The site on this KOW domain-containing protein from Candidatus Altarchaeales posed a problem of mixed chemistry. Along one helix, glutamates, lysines and serines sat among nonpolar side chains, while a nearby strand and loops added aromatic rings and exposed backbone. A binder had to cover the nonpolar surface without leaving the polar groups short of partners. All structures and outcomes here were computed, and no assay stood behind any of them.

Target sequence: MIMSIGRVCKIVKGKEAGKYCVVVNRLGRRDKNFVTIDGAGVKRRKVNTAHLEPLPSVLEIEKNANTEAVVSELSKKGFGS

Starting antibody Fv: VH: QVQLVQSGAEVKKPGSSVKVSCKASGGSIYKNHYSWVRQAPGQGLEWMGWILSKKGMKNYAQKFQGRVIITADESSNTAYMELNSLKSEDTAVYYCAKMQRVASPRSSKHYTIPIAIWGQGTMVTVSS VL: DIVLTQTPLSLPVSLGDQASISCRSSQSLLDSYGDNYFHWYLQKPGQSPKLLIYKASNRASGVPDRFSGSGSGTDFTLKISRVEAEDLGVYFCSQDLRRTSITFGAGTKLELK

Predicted structure:
């Protein structure tokens, strides 16, 4: 639920710390604490949810939406005042 | 209420770079979505890219990938567009523009319009 | 990229005339929720463009009600019921269905006969 498809997150660990991303897939029981992220300025990749700070915003995207769709929806939300 | 004031006109030689500034009053460049659009003399409008600086998000039009850098500075409340490897066809007026949220008449849903409030424009002339 | 084709490119009018400008999109601009990601801008001589109509049919703040937008999907029309001198300039259509590829039409110049 917290790491749902479309969840906007801040990366809190590693070289990309401080950057924002979006959960595009949940990997299930075999990869229990991992999700796939994408975004404008980060590469699509699998990450441990412990490295993510979930934010209140949820984009309306389909599971495994392509990068173009993710970036477009981020722009449409605007995330500003 | 937001006003966007851009830097003055520039004359550049081919192969050089230009950096145009856009200072906001009545709103935050850093927290808001801004686009850059250009217009060659007597021509139409061409979108170059957008930035949402607080979120570290930006996107460039494919035509300008590799030549354009869009940035924003929170302390000076200023956005920048840098265009490298200038050619004569880059002669144009360059505009910054702010996104606006608007209400939907069909529902309580709000829309965003990416290119709504425009700066005054900056003429960049590229000539040998 | 989504191509927007405006017709006519030049529209000579007399003050008081009704004017009609068309814009056709190479792809539907209608999303699954019924919203058209299509807008009209007016650029008066010597000025920056200004937003006129958003989401095909909604007048921006301060735009007189003699301006109306209609259409959906691929075909859009801007009408001016009675042209005034302040309406002269170049009208651009625009789409933002995908925010990675925002495009504009070539413009329609509304000018006096």
């Amino acid at each position: 639920m917290i790491m749902s498809i479309g969840r906007v997150c801040k990366i809190v660990k590693g070289k990309e710390a401080g950057k924002y991303c979006v959960v595009v897939n949940r990997l299930g029981r075999r990869d229990k604490n991992f999700v796939t992220i994408d975004g404008a300025g980060v590469k699509r990749r699998k990450v441990n949810t412990a490295h993510l700070e979930p934010l209140p915003s949820v984009l309306e995207i389909e599971k495994n939406a392509n990068t173009e769709a993710v970036v477009s929806e981020l722009s449409k939300k605007g995330f500003g005042s | 209420q937001v006003q966007l004031v851009q830097s003055g006109a520039e004359v550049k030689k081919p192969g050089s770079s230009v950096k145009v500034s856009c200072k906001a009053s009545g709103g935050s460049i850093y927290k808001n979505h801004y686009s850059w659009v250009r217009q060659a003399p007597g021509q139409g409008l061409e979108w170059m890219g957008w930035i949402l600086s607080k979120k570290g998000m930006k996107n460039y039009a494919q035509k300008f990938q590799g030549r354009v850098i869009i940035t924003a500075d929170e302390s000076s409340n200023t956005a920048y567009m840098e265009l490298n490897s200038l050619k004569s066809e880059d002669t144009a007026v360059y505009y910054c523009a702010k996104m606006q949220r608007v209400a939907s008449p069909r529902s309580s849903k709000h829309y965003t319009i990416p290119i709504a409030i425009w700066g005054q424009g900056t003429m960049v002339t590229v000539s040998s | 990229d989504i191509v927007l084709t405006q017709t006519p490119l030049s529209l000579p009018v007399s003050l008081g005339d009704q004017a009609s400008i068309s814009c056709r999109s190479s792809q539907s601009l209608l999303d699954s929720y019924g919203d058209n990601y299509f807008h009209w801008y007016l650029q008066k001589p010597g000025q920056s463009p200004k937003l006129l109509i958003y989401k095909a049919s909604n007048r921006a703040s301060g735009v007189p009600d003699r301006f109306s937008g209609s259409g959906s999907g691929t075909d859009f029309t801007l009408k001016i019921s009675r042209v005034e001198a302040e309406d002269l300039g170049v009208y651009f259509c625009s789409q933002d269905l995908r925010r990675t590829s925002i495009t504009f039409g070539a413009g329609t110049k509304l000018e006096l006969k």

Binder residues carry H: for the heavy chain or L: for the light chain, and target residues have no prefix. Numbering is sequential along each chain. Each candidate was made from the best design so far, called the parent, and compared with it.

In the starting model, CDR-L3 lay along the target helix from E68 to K76. CDR-H2 covered the surface around Y20, A40, V71, L74 and F79, while CDR-H1, CDR-H3 and CDR-L1 added contacts toward the end of the helix.

L:R99L was predicted to be strongly unfavorable for binding. In the parent, this CDR-L3 arginine packed against S72, S75 and K76. Its backbone hydrogen-bonded to S72, and its side chain to both the backbone and the hydroxyl of S75. The candidate could not be placed reliably on the target, so its new contacts were unknown. Leucine is shorter and has no side-chain donors, which probably left S75 poorly satisfied.

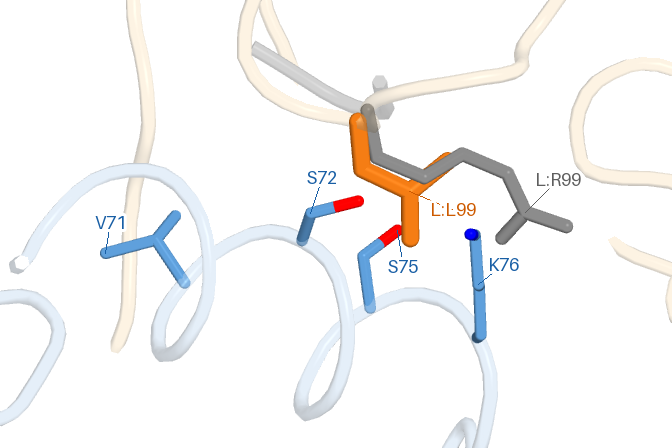
L:R99L laid onto the parent's pose near V71, S72, S75 and K76, with the old side chain in gray, the new one in orange and target residues in blue. Dashes in these pictures mark polar contacts in a single prediction; the description keeps to bonds found in a majority of the models.

The predicted effect of H:W50T on binding, judged against the parent, was a large reduction. The tryptophan in CDR-H2 had rested on A40, V71 and S75, bridging a target loop and the helix. With threonine, no dependable model of the complex emerged. So small a side chain presumably could not cover the surface that the broad indole ring had spanned.

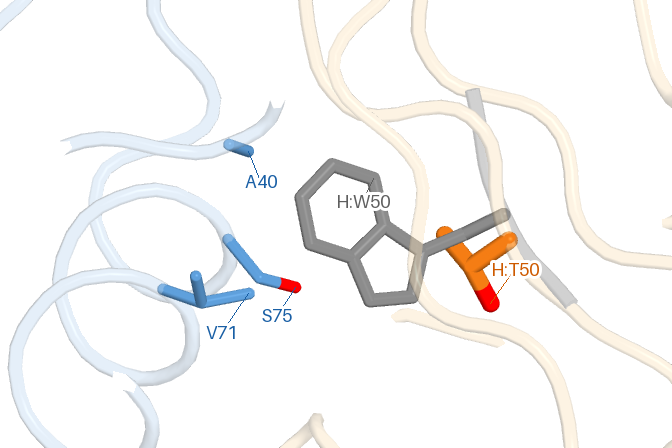
H:W50T overlaid on the parent's pose, with A40, V71 and S75.

As far as binding the target went, L:T100R was predicted to be highly detrimental. This CDR-L3 threonine had hydrogen-bonded to E68 and packed against E68 and V71. Arginine could in principle pair with the glutamate, but the candidate's position on the target was too uncertain to show such a pair. A long, charged chain may have fitted poorly where a compact one had lain against the helix.

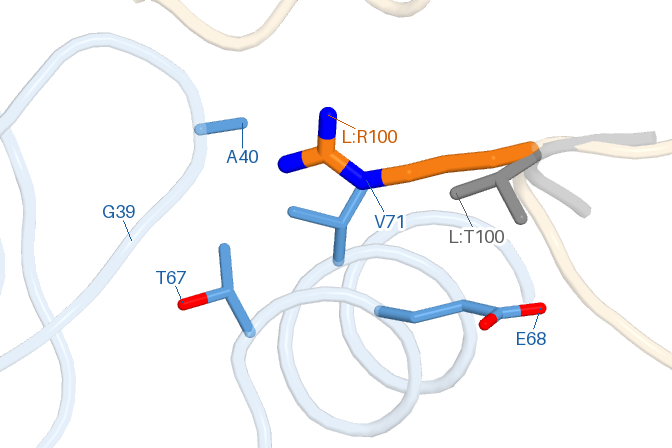
L:T100R set into the parent's pose beside A40, T67, E68 and V71.

Carrying H:T112A, the Fv was expected to be a much weaker binder than the parent. The threonine, in CDR-H3, had made a hydrogen bond to the backbone of K76. Alanine lacks both its hydroxyl and its methyl branch, and the candidate had no well-defined binding mode. Either loss could have mattered, and this edit alone could not separate them.

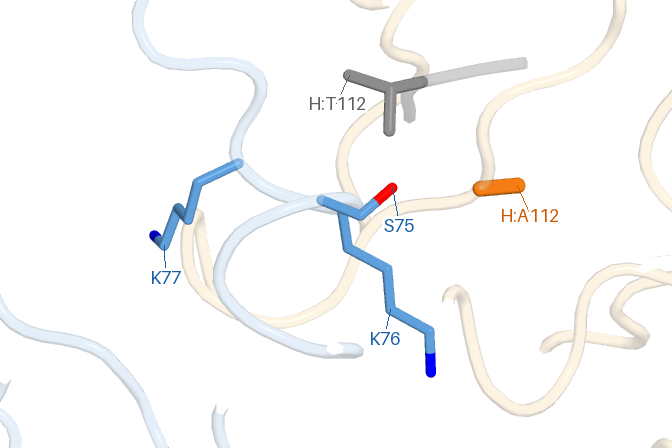
H:T112A placed on the parent's pose near S75, K76 and K77.

H:M57Y was classed by the prediction as sharply affinity-reducing. The CDR-H2 methionine had nestled among Y20, A40, L74 and F79, a largely nonpolar cluster drawn from strand, loops and helix. No trustworthy placement was found with tyrosine. A flexible thioether chain can bend to follow an uneven surface, whereas a rigid phenol ring probably could not adapt to this one.

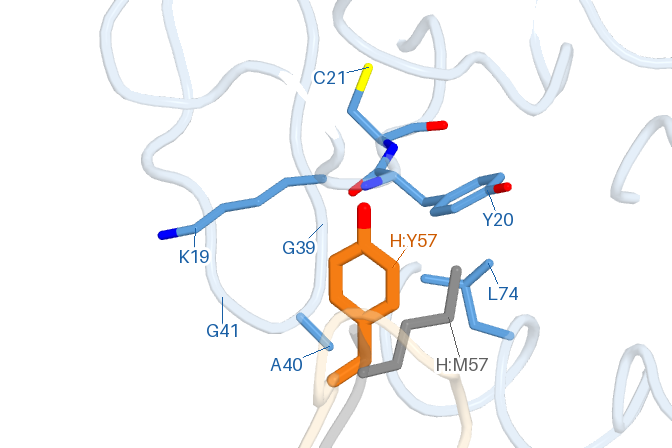
H:M57Y superimposed on the parent's pose, with target residues including Y20, A40 and L74.

The binder with L:R99W was predicted to bind the target far less avidly than the parent. Tryptophan offered ample surface to replace the arginine's packing on S72, S75 and K76, yet the modelled complex was unreliable. Its rigid ring has neither the reach nor the array of donors of arginine. Together with the leucine result, this suggested that nonpolar bulk could not replace the hydrogen bonding to S75.

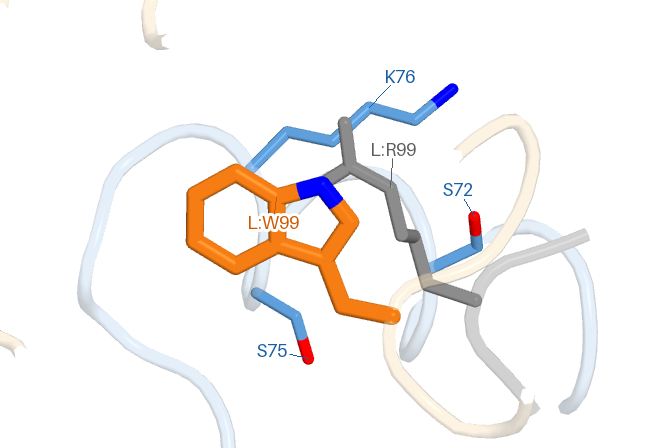
L:R99W with target residues S72, S75 and K76.

H:K31S was predicted to be about neutral for binding, and the parent was retained. The lysine in CDR-H1 had only grazed G80 and S81 at the target's C-terminus, and serine did the same. Removing a long, positive side chain apparently mattered little at a position on the rim of the interface.

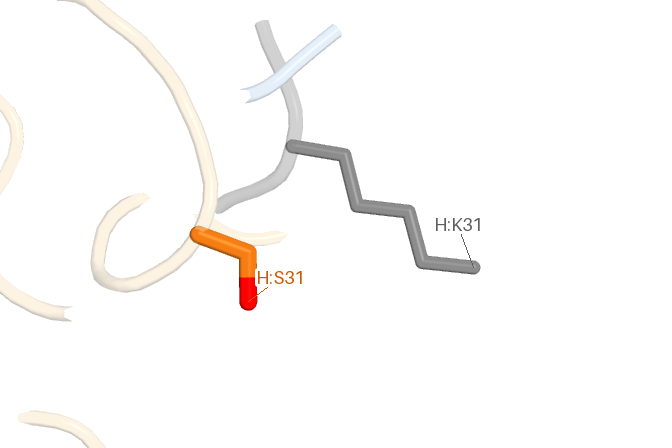
H:K31S, with no target residue near enough to be drawn.

Against the parent, the computed effect of H:W50R was a steep drop in binding. Arginine restored much of the size that threonine had lacked, but the model again could not settle on an arrangement. The tryptophan's partners, A40, V71 and S75, offered no negative charge to compensate a guanidinium group. The position seemed to need a broad, uncharged face as well as length.

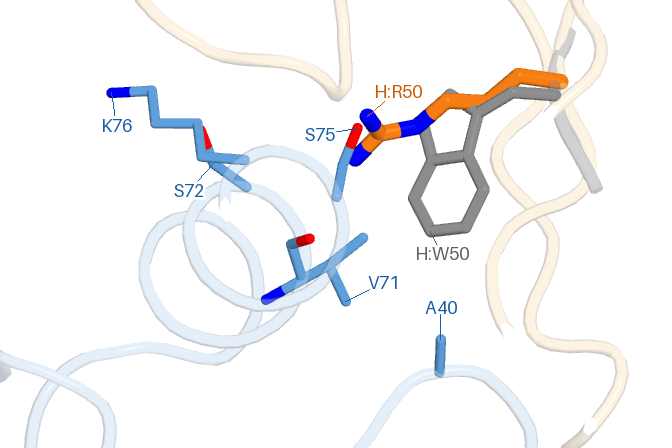
H:W50R laid onto the parent's pose among A40, V71, S72, S75 and K76.

For binding to the target, L:T100A was computed to be severely detrimental. Alanine removed the hydroxyl that had bonded to E68, along with part of the surface that had met E68 and V71. Where the candidate would sit remained unclear. Since a smaller side chain fared badly just as a larger one had, threonine's particular fit was probably what counted.

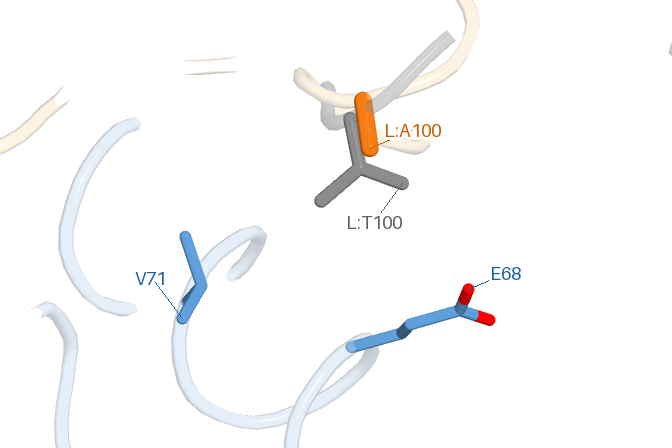
L:T100A beside E68 and V71.

With H:M57I, the Fv was modelled as a far weaker binder than the parent. Isoleucine kept the nonpolar character and roughly the volume of the methionine that had touched Y20, A40, L74 and F79, but it yielded no credible complex. It branches close to the backbone and reaches less far. As with tyrosine, the likely problem was shape, with the cluster preferring a slender, unbranched chain.

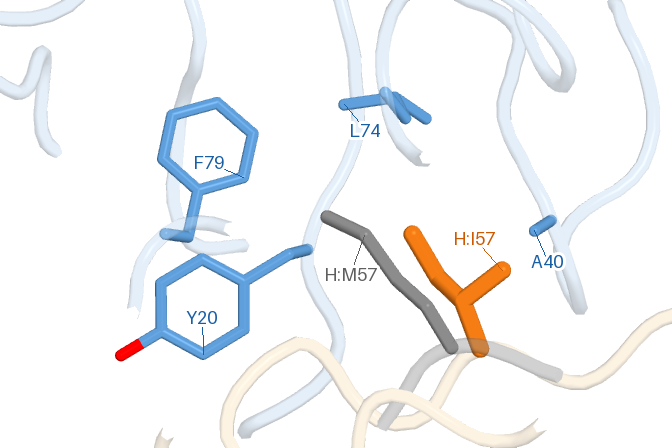
H:M57I overlaid on the parent's pose, with Y20, A40, L74 and F79.

The prediction placed L:T100Q among the strongly affinity-reducing edits. Glutamine could have donated a hydrogen bond to E68 as threonine had, but its contacts could not be read from so uncertain a model. Hydrogen-bonding ability alone was evidently insufficient. The arginine, alanine and glutamine results all fitted the idea that a short, branched side chain was needed against E68 and V71.

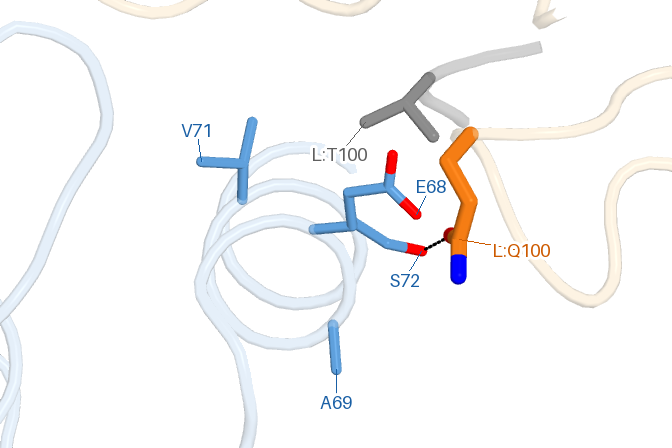
L:T100Q near E68, A69, V71 and S72.

The binder with H:T112S was expected to engage the target much less avidly than the parent. Serine kept a hydroxyl that might have reached the K76 backbone, yet no convincing bound arrangement resulted. Serine and alanine both lack threonine's methyl branch, which may have oriented the hydroxyl or steadied CDR-H3. The parent's hydrogen bond did not by itself explain so large a loss.

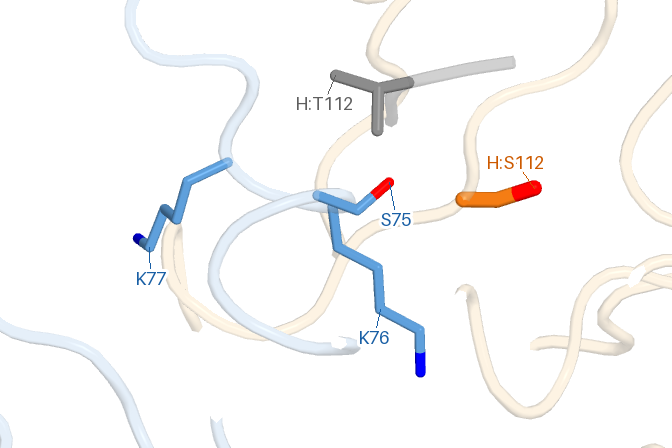
H:T112S set into the parent's pose next to S75, K76 and K77.

L:L97R was computed to be very unfavorable for binding. This CDR-L3 leucine had hydrogen-bonded to K76 through its backbone, which arginine could in principle also do. The candidate nevertheless had no reliable position on the target. Arginine may have been repelled by the nearby lysine or may have disturbed the loop that presented the backbone, but the contacts did not settle the cause.

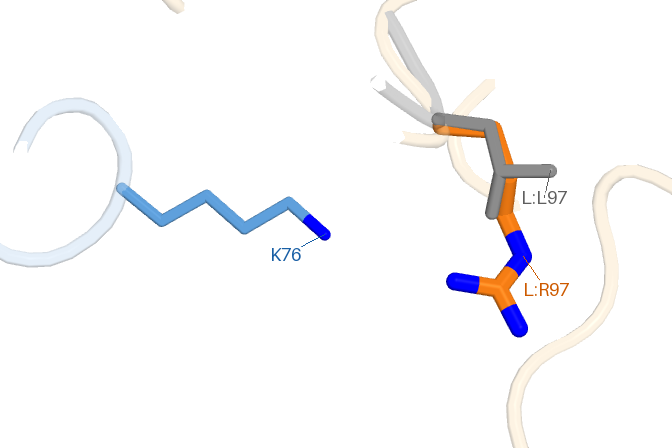
L:L97R placed on the parent's pose beside K76.

The predicted effect of L:Y37D on binding, judged against the parent, was an improvement. The tyrosine in CDR-L1 had simply packed against K76, whereas aspartate formed a salt bridge with it. Elsewhere, H:M57 lost its contact with F79. Giving the lysine a partner of opposite charge was apparently worth more than the packing given up. This candidate became the parent.

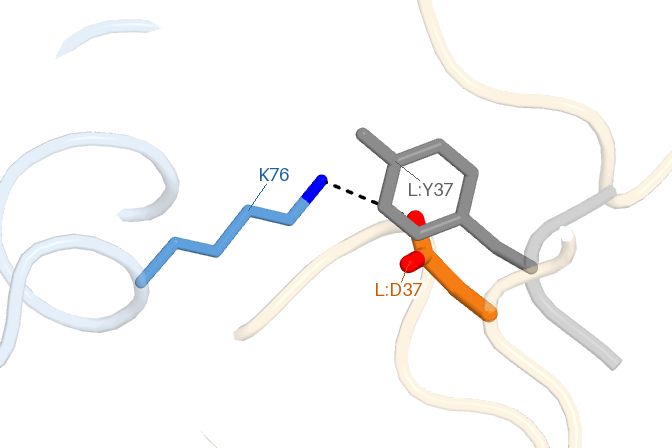
L:Y37D with target residue K76.

As far as binding the target went, H:K58I was predicted to be beneficial. The CDR-H2 residue made the same backbone-to-backbone hydrogen bond with A40 before and after the edit, so the contacts did not explain the gain. Isoleucine favors an extended backbone and may have steadied this stretch, or removing a positive charge may have helped against a lysine-rich target. The edit was carried forward with L:Y37D in the new parent.

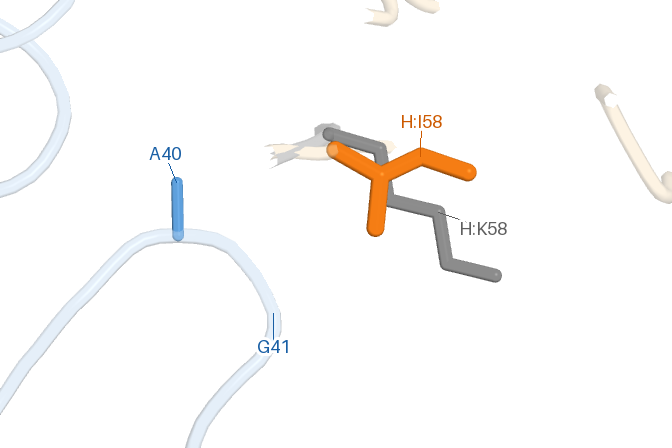
H:K58I next to A40 and G41.

Carrying H:W50K, the Fv was predicted to be a much weaker binder than that parent. The tryptophan's packing on A40, V71 and S75 gave way to a complex that could not be modelled with any assurance. Lysine is narrow and charged, and this patch offered it no acidic partner. Threonine, arginine and lysine all lacked the wide aromatic face that probably suited the position.

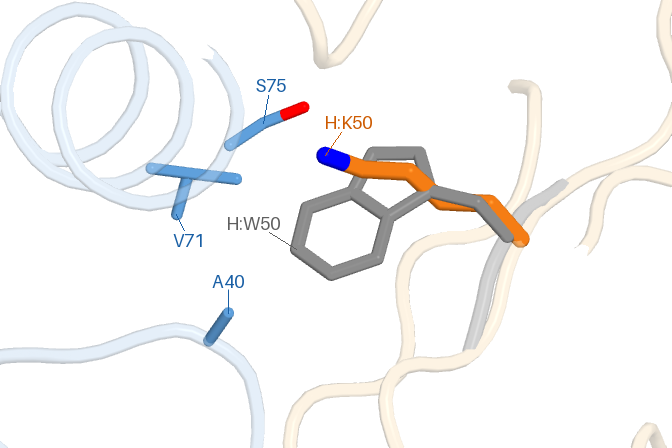
H:W50K laid onto the parent's pose, with A40, V71 and S75.

The best design overall was the starting Fv with L:Y37D/H:K58I. It was predicted to bind far better than the start, although its modelled interface was only moderately confident.

Final design: VH: QVQLVQSGAEVKKPGSSVKVSCKASGGSIYKNHYSWVRQAPGQGLEWMGWILSKKGMINYAQKFQGRVIITADESSNTAYMELNSLKSEDTAVYYCAKMQRVASPRSSKHYTIPIAIWGQGTMVTVSS VL: DIVLTQTPLSLPVSLGDQASISCRSSQSLLDSYGDNDFHWYLQKPGQSPKLLIYKASNRASGVPDRFSGSGSGTDFTLKISRVEAEDLGVYFCSQDLRRTSITFGAGTKLELK

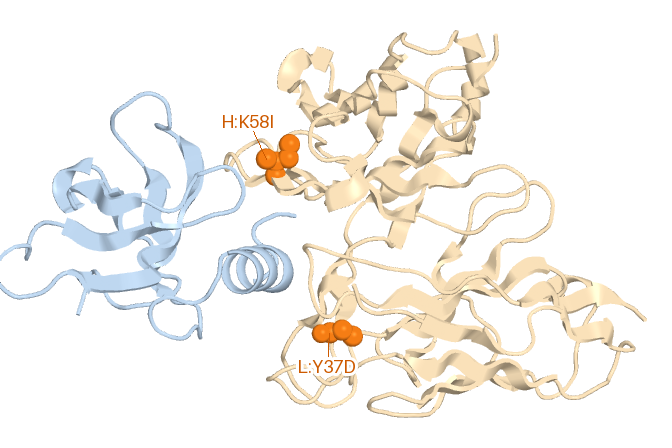
The whole final complex, with the target in pale blue, the binder in pale orange and the side chains that differ from the start as orange spheres.

Some contacts at unedited positions also differed in the final model. H:N32 hydrogen-bonded to the backbone of S81, H:K55 made a backbone hydrogen bond with Y20, and L:Y33 bonded to E73 instead of E60. L:T100 still packed on E68 and V71 but without its hydrogen bond, and the starting salt bridge between L:R98 and E68 was absent.

On the helix, the predictions favored polar partners with a precise fit. These were arginine at L:99 for S72, S75 and K76, a compact threonine at L:100 against E68 and V71, and threonine at H:112 for the K76 backbone. The charge of K76 was better met by aspartate than by tyrosine at L:37, with leucine retained at L:97. On the nonpolar surface, they favored the broad tryptophan ring at H:50 over A40, V71 and S75, and a flexible methionine at H:57 among Y20, A40 and L74. Isoleucine was preferred to lysine at H:58, where the contact ran through the backbone, while H:31 accepted serine with little change.

The predictions argued against new positive charges at H:50, L:97 and L:100, nonpolar replacements for L:R99, and rigid or branched side chains at H:57. They also disfavored shrinking H:W50, L:T100 or H:T112, even by the single methyl group that separates threonine from serine at H:112.